# Design review: a minibinder for a DUF982 protein

The target is a DUF982 domain-containing protein from Pseudomonadota.

Target sequence: MNDRMFDSPVFIKNGNNFIQEIACLEDALEFLYEWPKPRRTPIYHTAVRACQHAFQSDYPLAFAKSAFEGFARSAKVLEELAVPPAWMTSRNSGHGGKVA

Starting binder sequence: SKKLEALFRNLFLLYLETIEELPKEKQEEARQIFKEALKEFRKNGLTKESLMRFVEKVEKVYGGREAKFFEYIKKSIEN

Predicted complex (target, then binder):
Amino acid sequence: MNDRMFDSPVFIKNGNNFIQEIACLEDALEFLYEWPKPRRTPIYHTAVRACQHAFQSDYPLAFAKSAFEGFARSAKVLEELAVPPAWMTSRNSGHGGKVA
Amino acid sequence: SKKLEALFRNLFLLYLETIEELPKEKQEEARQIFKEALKEFRKNGLTKESLMRFVEKVEKVYGGREAKFFEYIKKSIEN
Repeated sequence: MNDRMFDSPVFIKNGNNFIQEIACLEDALEFLYEWPKPRRTPIYHTAVRACQHAFQSDYPLAFAKSAFEGFARSAKVLEELAVPPAWMTSRNSGHGGKVA
Repeated sequence: SKKLEALFRNLFLLYLETIEELPKEKQEEARQIFKEALKEFRKNGLTKESLMRFVEKVEKVYGGREAKFFEYIKKSIEN
């Protein structure tokens, strides 16, 4: 089970200035399966195939992570910060009232 | 073992494919059960006993849905 963890998490903007952490293939697959059907592009389907392949076989985990990031970037939900500030994950109104 | 991990992965994919068909209350219950199981199995690994307990827990949430799959997976764990 341990081999399904990404080398570093992927962070997803989840509206309301909150960040969702995608740390493993299971997180990524769950996110992909919940993605709205009308917004499932060719890049989305590539990410699904890569993540499923890595989940069920020896397909490189790094390739699946990269494909998922590519999808998240194309969908404009990828947070490029390596580690989100704590205020983005706990309280949003007291500090990040503008864009954040 | 690789066999037990493959069985868990098959159940996880079934869950992703079928969760929307469950009543909403059961959907949240299933999500929590899988979240906690992932934590446990990453920390402690899989045994026949721990996977069987997990499968039975999920089966209860599914309330008779996917009965043939649950029969198959429980049989496979015991073999």

All structures and binding outcomes here are computed predictions, not measurements.

## Helix 1 and the target's helical face

Trial 1 makes F12L and L16R in the starting binder, the first reference. Binder F12 lies against target E26 and F55, and binder L16 against target L29, E30 and Y33. As far as predicted binding goes, the pair is about neutral, and the reference stays. The binder docks differently, however: L12 meets target F11 and I19, while R16 touches target P9, F11 and L81 and hydrogen-bonds to the backbone of E80. The tie therefore does not show that the original site tolerates these side chains.

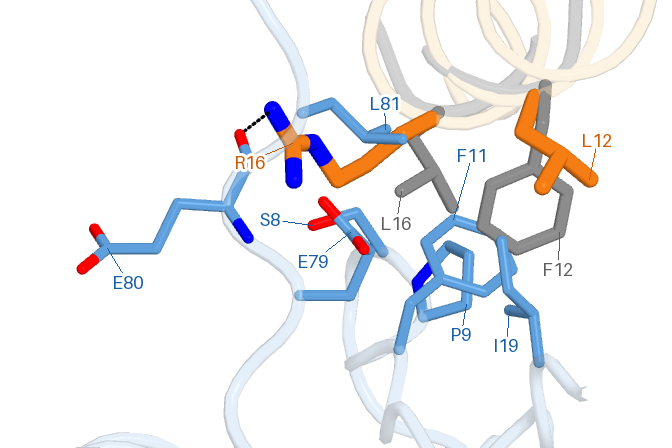
L16R and F12L near target P9, F11, I19, E80 and L81, with the old binder laid onto the new pose, old side chains in gray, new ones in orange and target residues in blue. Throughout, dashed lines are the polar contacts of just the one model drawn; the discussion ignores those that don't recur across predictions.

Trial 2 combines E5D, F8Y and R9Y. Binder E5 and F8 touch target M1, with E5 hydrogen-bonding to its backbone. Binder R9, though close to the positive target R4, rests on target F55 and bonds to its backbone. This form of the binder is predicted to grip less tightly and is dropped. No reliable pose emerges. Shortening E5 or replacing R9 could cost a backbone hydrogen bond, but the mutations cannot be judged separately here.

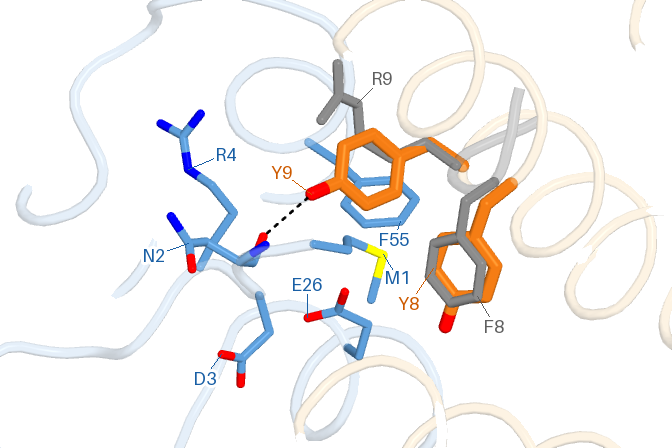
R9Y and F8Y with target M1, N2, R4, E26 and F55.

Trial 3 makes F12Y, Y15D and L46M. Binder F12 contacts target E26 and F55, Y15 hydrogen-bonds to target E30, and the loop residue L46 touches target M1. According to the model, the set greatly decreases binding, so it is discarded. The binder cannot be placed with confidence. An aspartate facing target E30 is a plausible source of repulsion, though the other mutations may contribute.

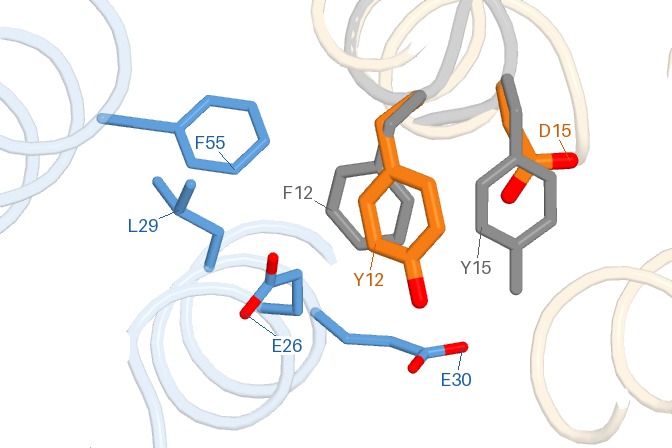
F12Y and Y15D, laid onto the reference pose, with target E26, L29, E30 and F55.

Trial 4 pairs E5A with L16N. Binder E5 holds target M1, and L16 sits among target L29, E30 and Y33. We'd expect binding to be far weaker than the reference's, and the pair is not kept. There is no dependable pose to inspect. Asparagine probably suits the target's leucine and tyrosine poorly, and alanine cannot make the glutamate's hydrogen bond.

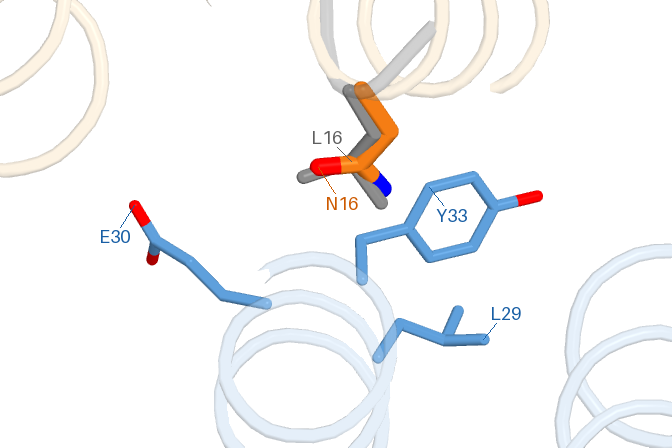
L16N, laid onto the reference pose, with target L29, E30 and Y33.

Trial 5 tests Y15S alone, at the binder tyrosine that hydrogen-bonds to target E30. The modelled interface binds far worse, so tyrosine stays. The variant's placement is uncertain. Serine retains a hydroxyl but is likely too short to reach the glutamate. The aspartate in trial 3 is also short, so both results fit a need for the ring's reach and bulk.

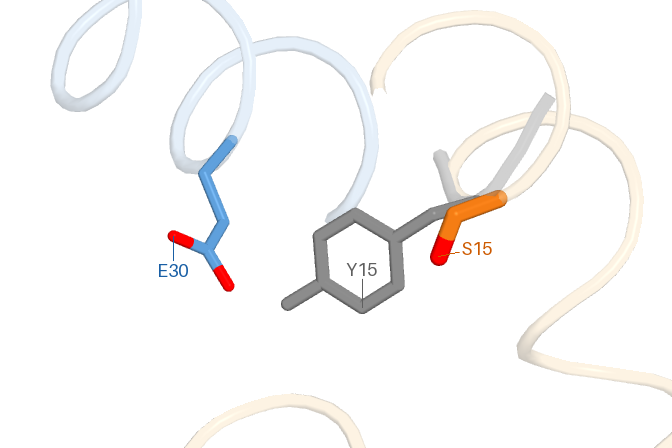
Y15S, laid onto the reference pose, with target E30.

## Helix 2 and the target's glutamates

Trial 6 makes R31K, where the binder's arginine forms a salt bridge with target E34. For predicted binding, the mutation is roughly neutral, and R31 remains. The lysine only grazes target E34, which suggests that a firm salt bridge is dispensable here, at least while the positive charge is preserved.

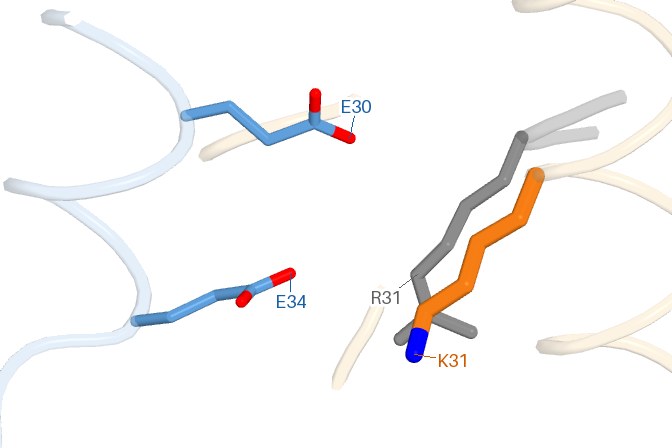
R31K with target E30 and E34.

Trial 7 combines R31Q, at that same salt bridge, with L38I, where the binder's leucine leans on target E26. This form is expected to hold the target less tightly and is set aside. The model settles on no clear pose. Unlike lysine, glutamine removes a positive charge beside an acidic surface, while isoleucine's branching may disturb packing. Either could explain the loss.

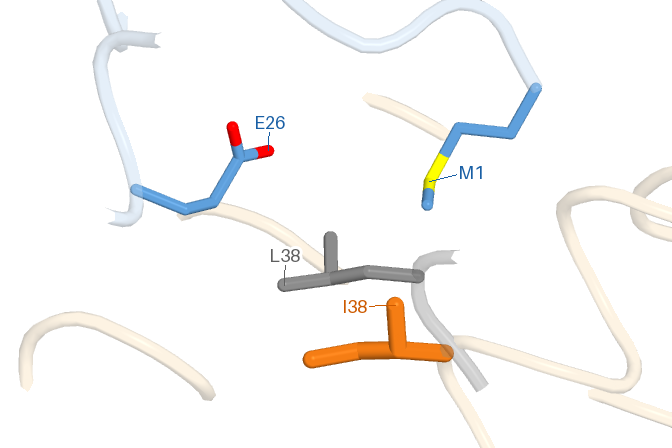
L38I with target M1 and E26.

## The target's N-terminus and F55, and the helices around them

Trial 8 tests R9V. Binder R9 lies along target F55 and hydrogen-bonds to its backbone, near target R4. In the model, the mutation sharply decreases binding, and arginine is retained. No trustworthy pose results. Valine lacks both the reach and the hydrogen-bond donors of arginine, which apparently matter more than any relief from charge repulsion.

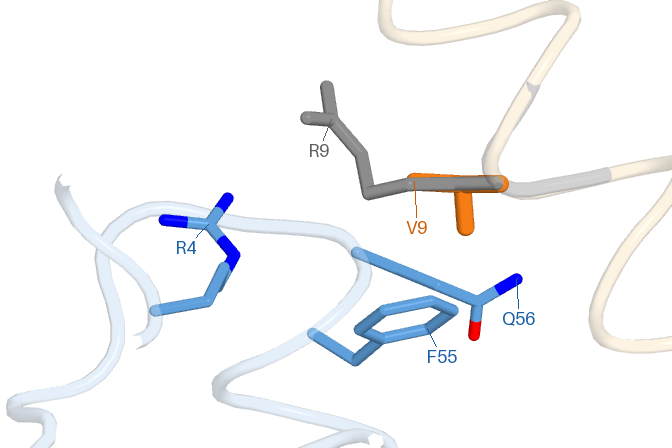
R9V, laid onto the reference pose, with target R4, F55 and Q56.

Trial 9 makes F8Y alone, adding a hydroxyl to the binder ring that touches target M1. We'd expect much stronger binding than the reference's, and this variant becomes the reference. Y8 still rests against target M1, and binder E17 gains a hydrogen bond to target Y33. These small changes do not readily explain so large a gain. The result does suggest that the loss in trial 2 comes from E5D, R9Y or the combination.

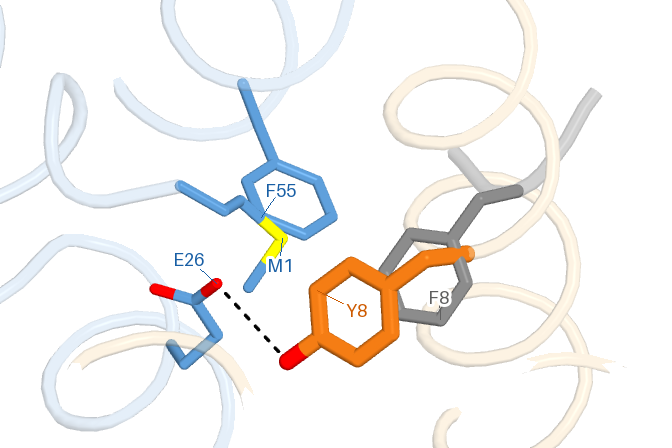
F8Y with target M1, E26 and F55.

Trial 10 makes N10K and E21N in helix 1. Binder N10 just brushes target Q56, and E21 has no lasting target contact. The interface is predicted to bind better, and both mutations are carried forward. Neither new residue steadily touches the target, and the bond from binder E17 to target Y33 disappears, so it seems inessential. Both mutations shift the binder's charge in the positive direction, which may suit this acidic face at a distance.

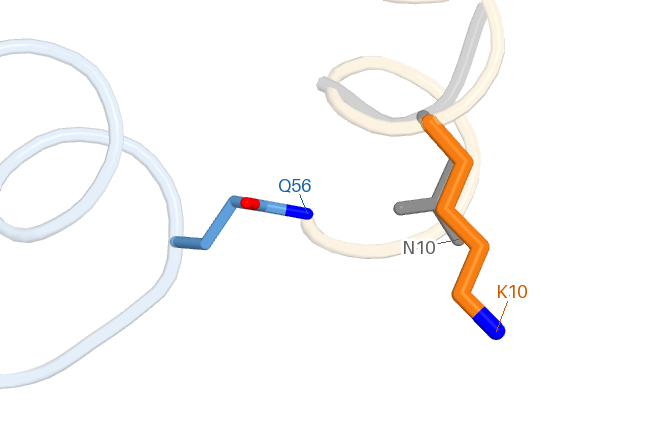
N10K with target Q56.

Trial 11 tests F41Q in helix 2, where the binder's phenylalanine contacts target M1. The mutation is detrimental to computed binding and is dropped. Q41 hydrogen-bonds to target R4. Binder E5 and Y8 trade their packing against target M1 for a salt bridge and packing, respectively, with R4, and binder R9 gains a bond to the target's F55 backbone. The new contacts apparently fail to repay the loss of the large nonpolar ring, which may also support the binder's fold.

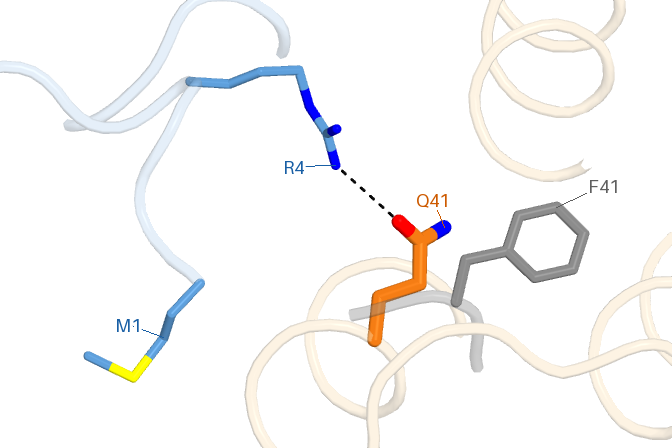
F41Q with target M1 and R4.

Trial 12 makes Y62I in helix 3, at a binder residue with no steady target contact. This form is predicted to grip far less tightly, so Y62 stays. Isoleucine does not engage the target either, and the contacts leave the result unexplained. The tyrosine may help hold the binder's helices in place.

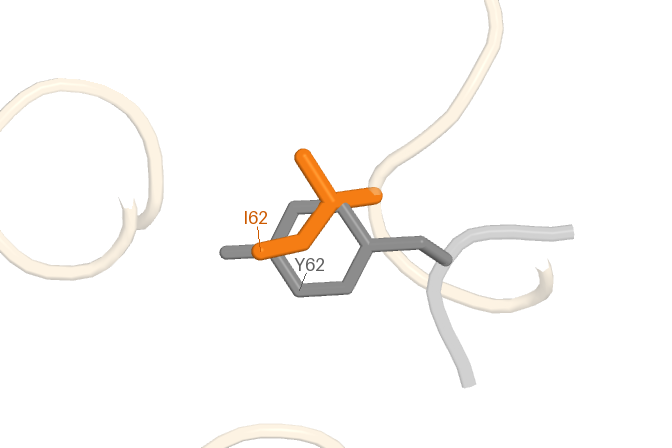
Y62I, with no target residue close enough to be drawn.

Trial 13 combines L46I, F54L and R65K. Binder L46 touches target M1 from a loop, while F54 in helix 3 and R65 in another loop make no stable target contact. According to the model, the set increases binding, and it becomes the reference. The pose shifts, leaving I46 barely reaching target R4 and the other two still off the interface. Binder Y8 and F41 leave target M1. Y8 now lies against target R4 and E26, and binder E5 forms a salt bridge with R4. This reseating may account for the gain, but no single mutation can be credited.

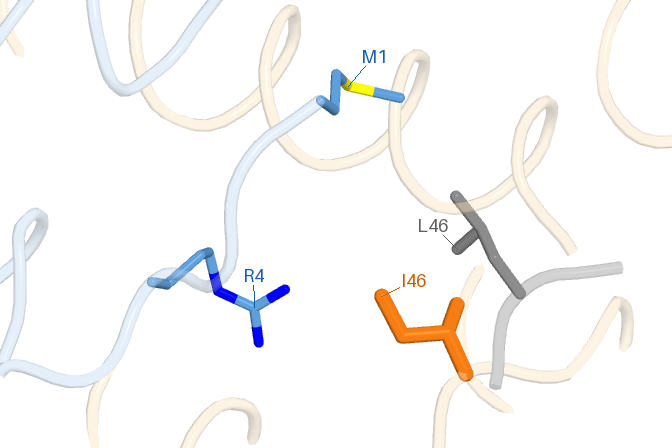
L46I with target M1 and R4.

Trial 14 makes Y8F, restoring the starting residue. In the reference, binder Y8 contacts target R4 and E26 and hydrogen-bonds to E26. Binding is expected to be far weaker than the reference's, and tyrosine is kept. The pose moves, returning binder F8 and I46 to target M1. Binder E5 loses its salt bridge with target R4, and R9 loses its hold on target M1 and the N2 backbone. Together with trial 9, this isolates the hydroxyl as valuable in two backgrounds. Here it probably anchors the pose through target E26.

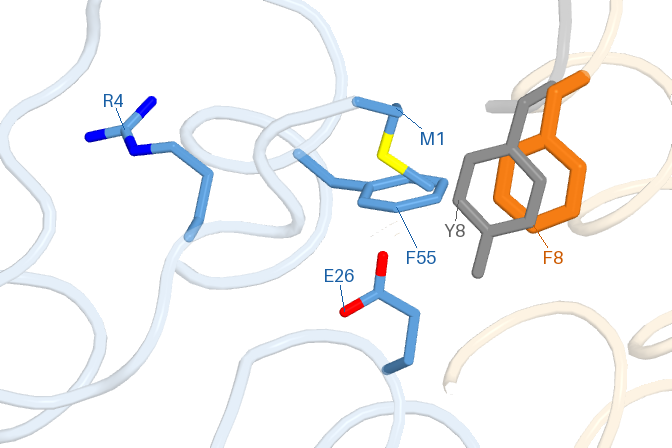
Y8F with target M1, R4, E26 and F55.

## The rim of the interface and beyond

Trial 15 makes K2S, L14H and I19R in helix 1. Binder K2 lightly touches target M1, and L14 and I19 have no consistent target contact. The modelled interface binds about as well as before, and the reference stands. S2 and H14 do not engage the target, but R19 forms salt bridges with target E30 and E34 and bonds to the E30 backbone. As the pose shifts, binder Y8 and F41 return to target M1, Y8 stops packing against target R4 and E26, and the E5 salt bridge breaks. Gains at one end of the helix may offset losses at the other.

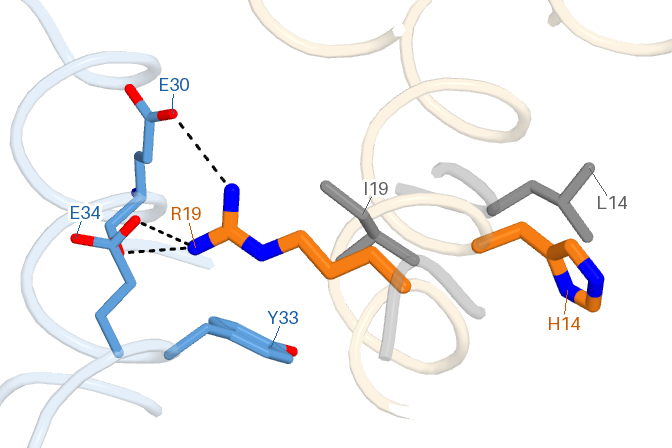
I19R and L14H with target E30, Y33 and E34.

Trial 16 combines E20L, E28Q and F41L. Binder E20 and E28 make glancing contact with target K37 and H95, respectively, and F41 has no steady partner on the target. The set is strongly detrimental to predicted binding and is discarded. L20 and Q28 lose those contacts, and L41 skims target M1. In the shifted pose, binder Y8 moves from target R4 to M1 and loses its hydrogen bond to E26, while binder E5 loses its salt bridge. That disruption is a likely contributor, though which mutation causes it is unclear.

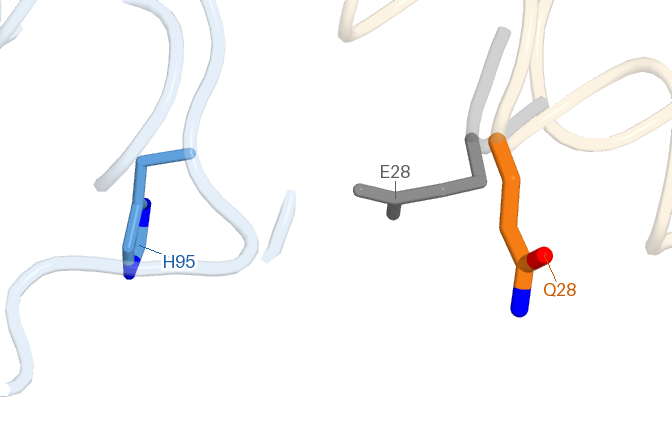
E28Q with target H95.

Trial 17 pairs A30M in helix 2 with N79Q at the binder's C-terminus, neither position steadily touching the target. This form is modelled to hold on less tightly and is not adopted. Both residues remain off the interface, yet the pose shifts. Binder F12 gains contact with target E30, while the E5 salt bridge and Y8's packing against target R4 and E26 are lost. The bulkier methionine may alter how the helices sit, but this is not isolated.

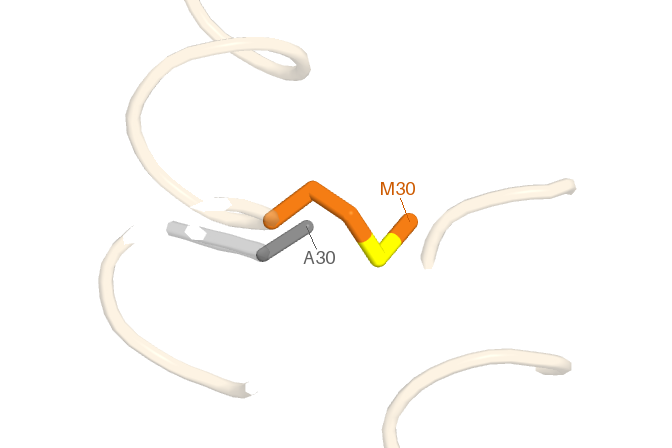
A30M, with no target residue near enough to be drawn.

Trial 18 makes K2S and N44T. Binder K2 grazes target M1, and N44 in helix 2 has no regular target contact. The model predicts that the pair decreases binding, so the reference is unchanged. Neither new residue engages the target. Binder I46 gains contact with target M1, but R9 loses its packing against target M1 and R4 and its bond to the N2 backbone. Those losses may explain the result, although neither mutation is tested alone.

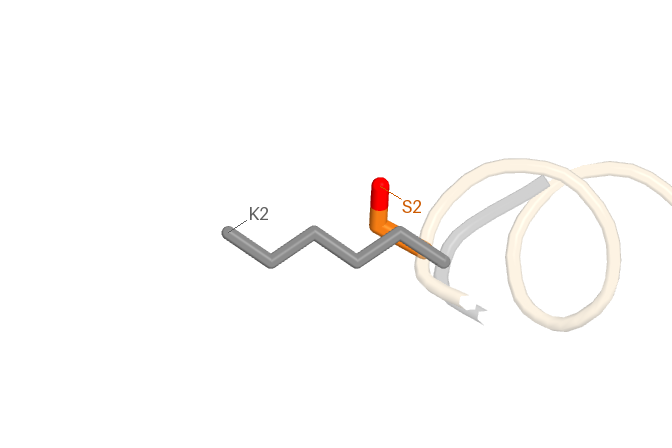
K2S, with no target residue within drawing range.

## The whole interface

The best design comes from trial 13. It carries F8Y, N10K, E21N, L46I, F54L and R65K, has a confidently modelled interface, and is predicted to bind far better than the start.

Final binder sequence: SKKLEALYRKLFLLYLETIENLPKEKQEEARQIFKEALKEFRKNGITKESLMRLVEKVEKVYGGKEAKFFEYIKKSIEN

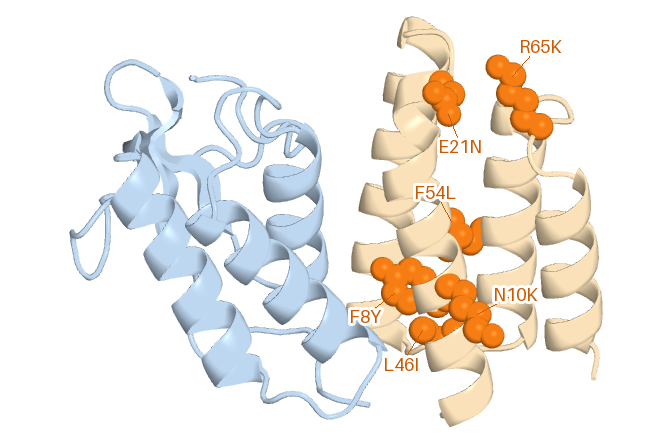
The whole final complex, with the target in pale blue, the binder in pale orange and side chains that differ from the start as orange spheres.

The predictions favor a binder whose first helix spans the target's N-terminus and its acidic helical face. Single mutations give the clearest support for three binder positions. Position 8 favors tyrosine over phenylalanine, with its ring against target R4 and its hydroxyl bonded to target E26. Position 9 favors a long hydrogen-bond donor, arginine, reaching the target backbone at N2 and F55. Position 15 favors tyrosine, which reaches target E30.

Other preferences rest on modelled contacts and combined mutations. Nonpolar binder F12, L13 and L16 cover the patch around target L29, Y33 and F55, and binder L38 rests on target E26. Glutamate at binder position 5 pairs with target R4, and either arginine or lysine serves at position 31, near target E34.

The predictions argue against short side chains at binder positions 9 and 15, against glutamine at 41, and probably against a small polar residue at 16. They also favor keeping binder Y62, although it lies off the interface. New polar contacts are not enough in themselves, and an addition is best judged by whether binder E5, Y8 and R9 keep their hold on the target's N-terminus and E26.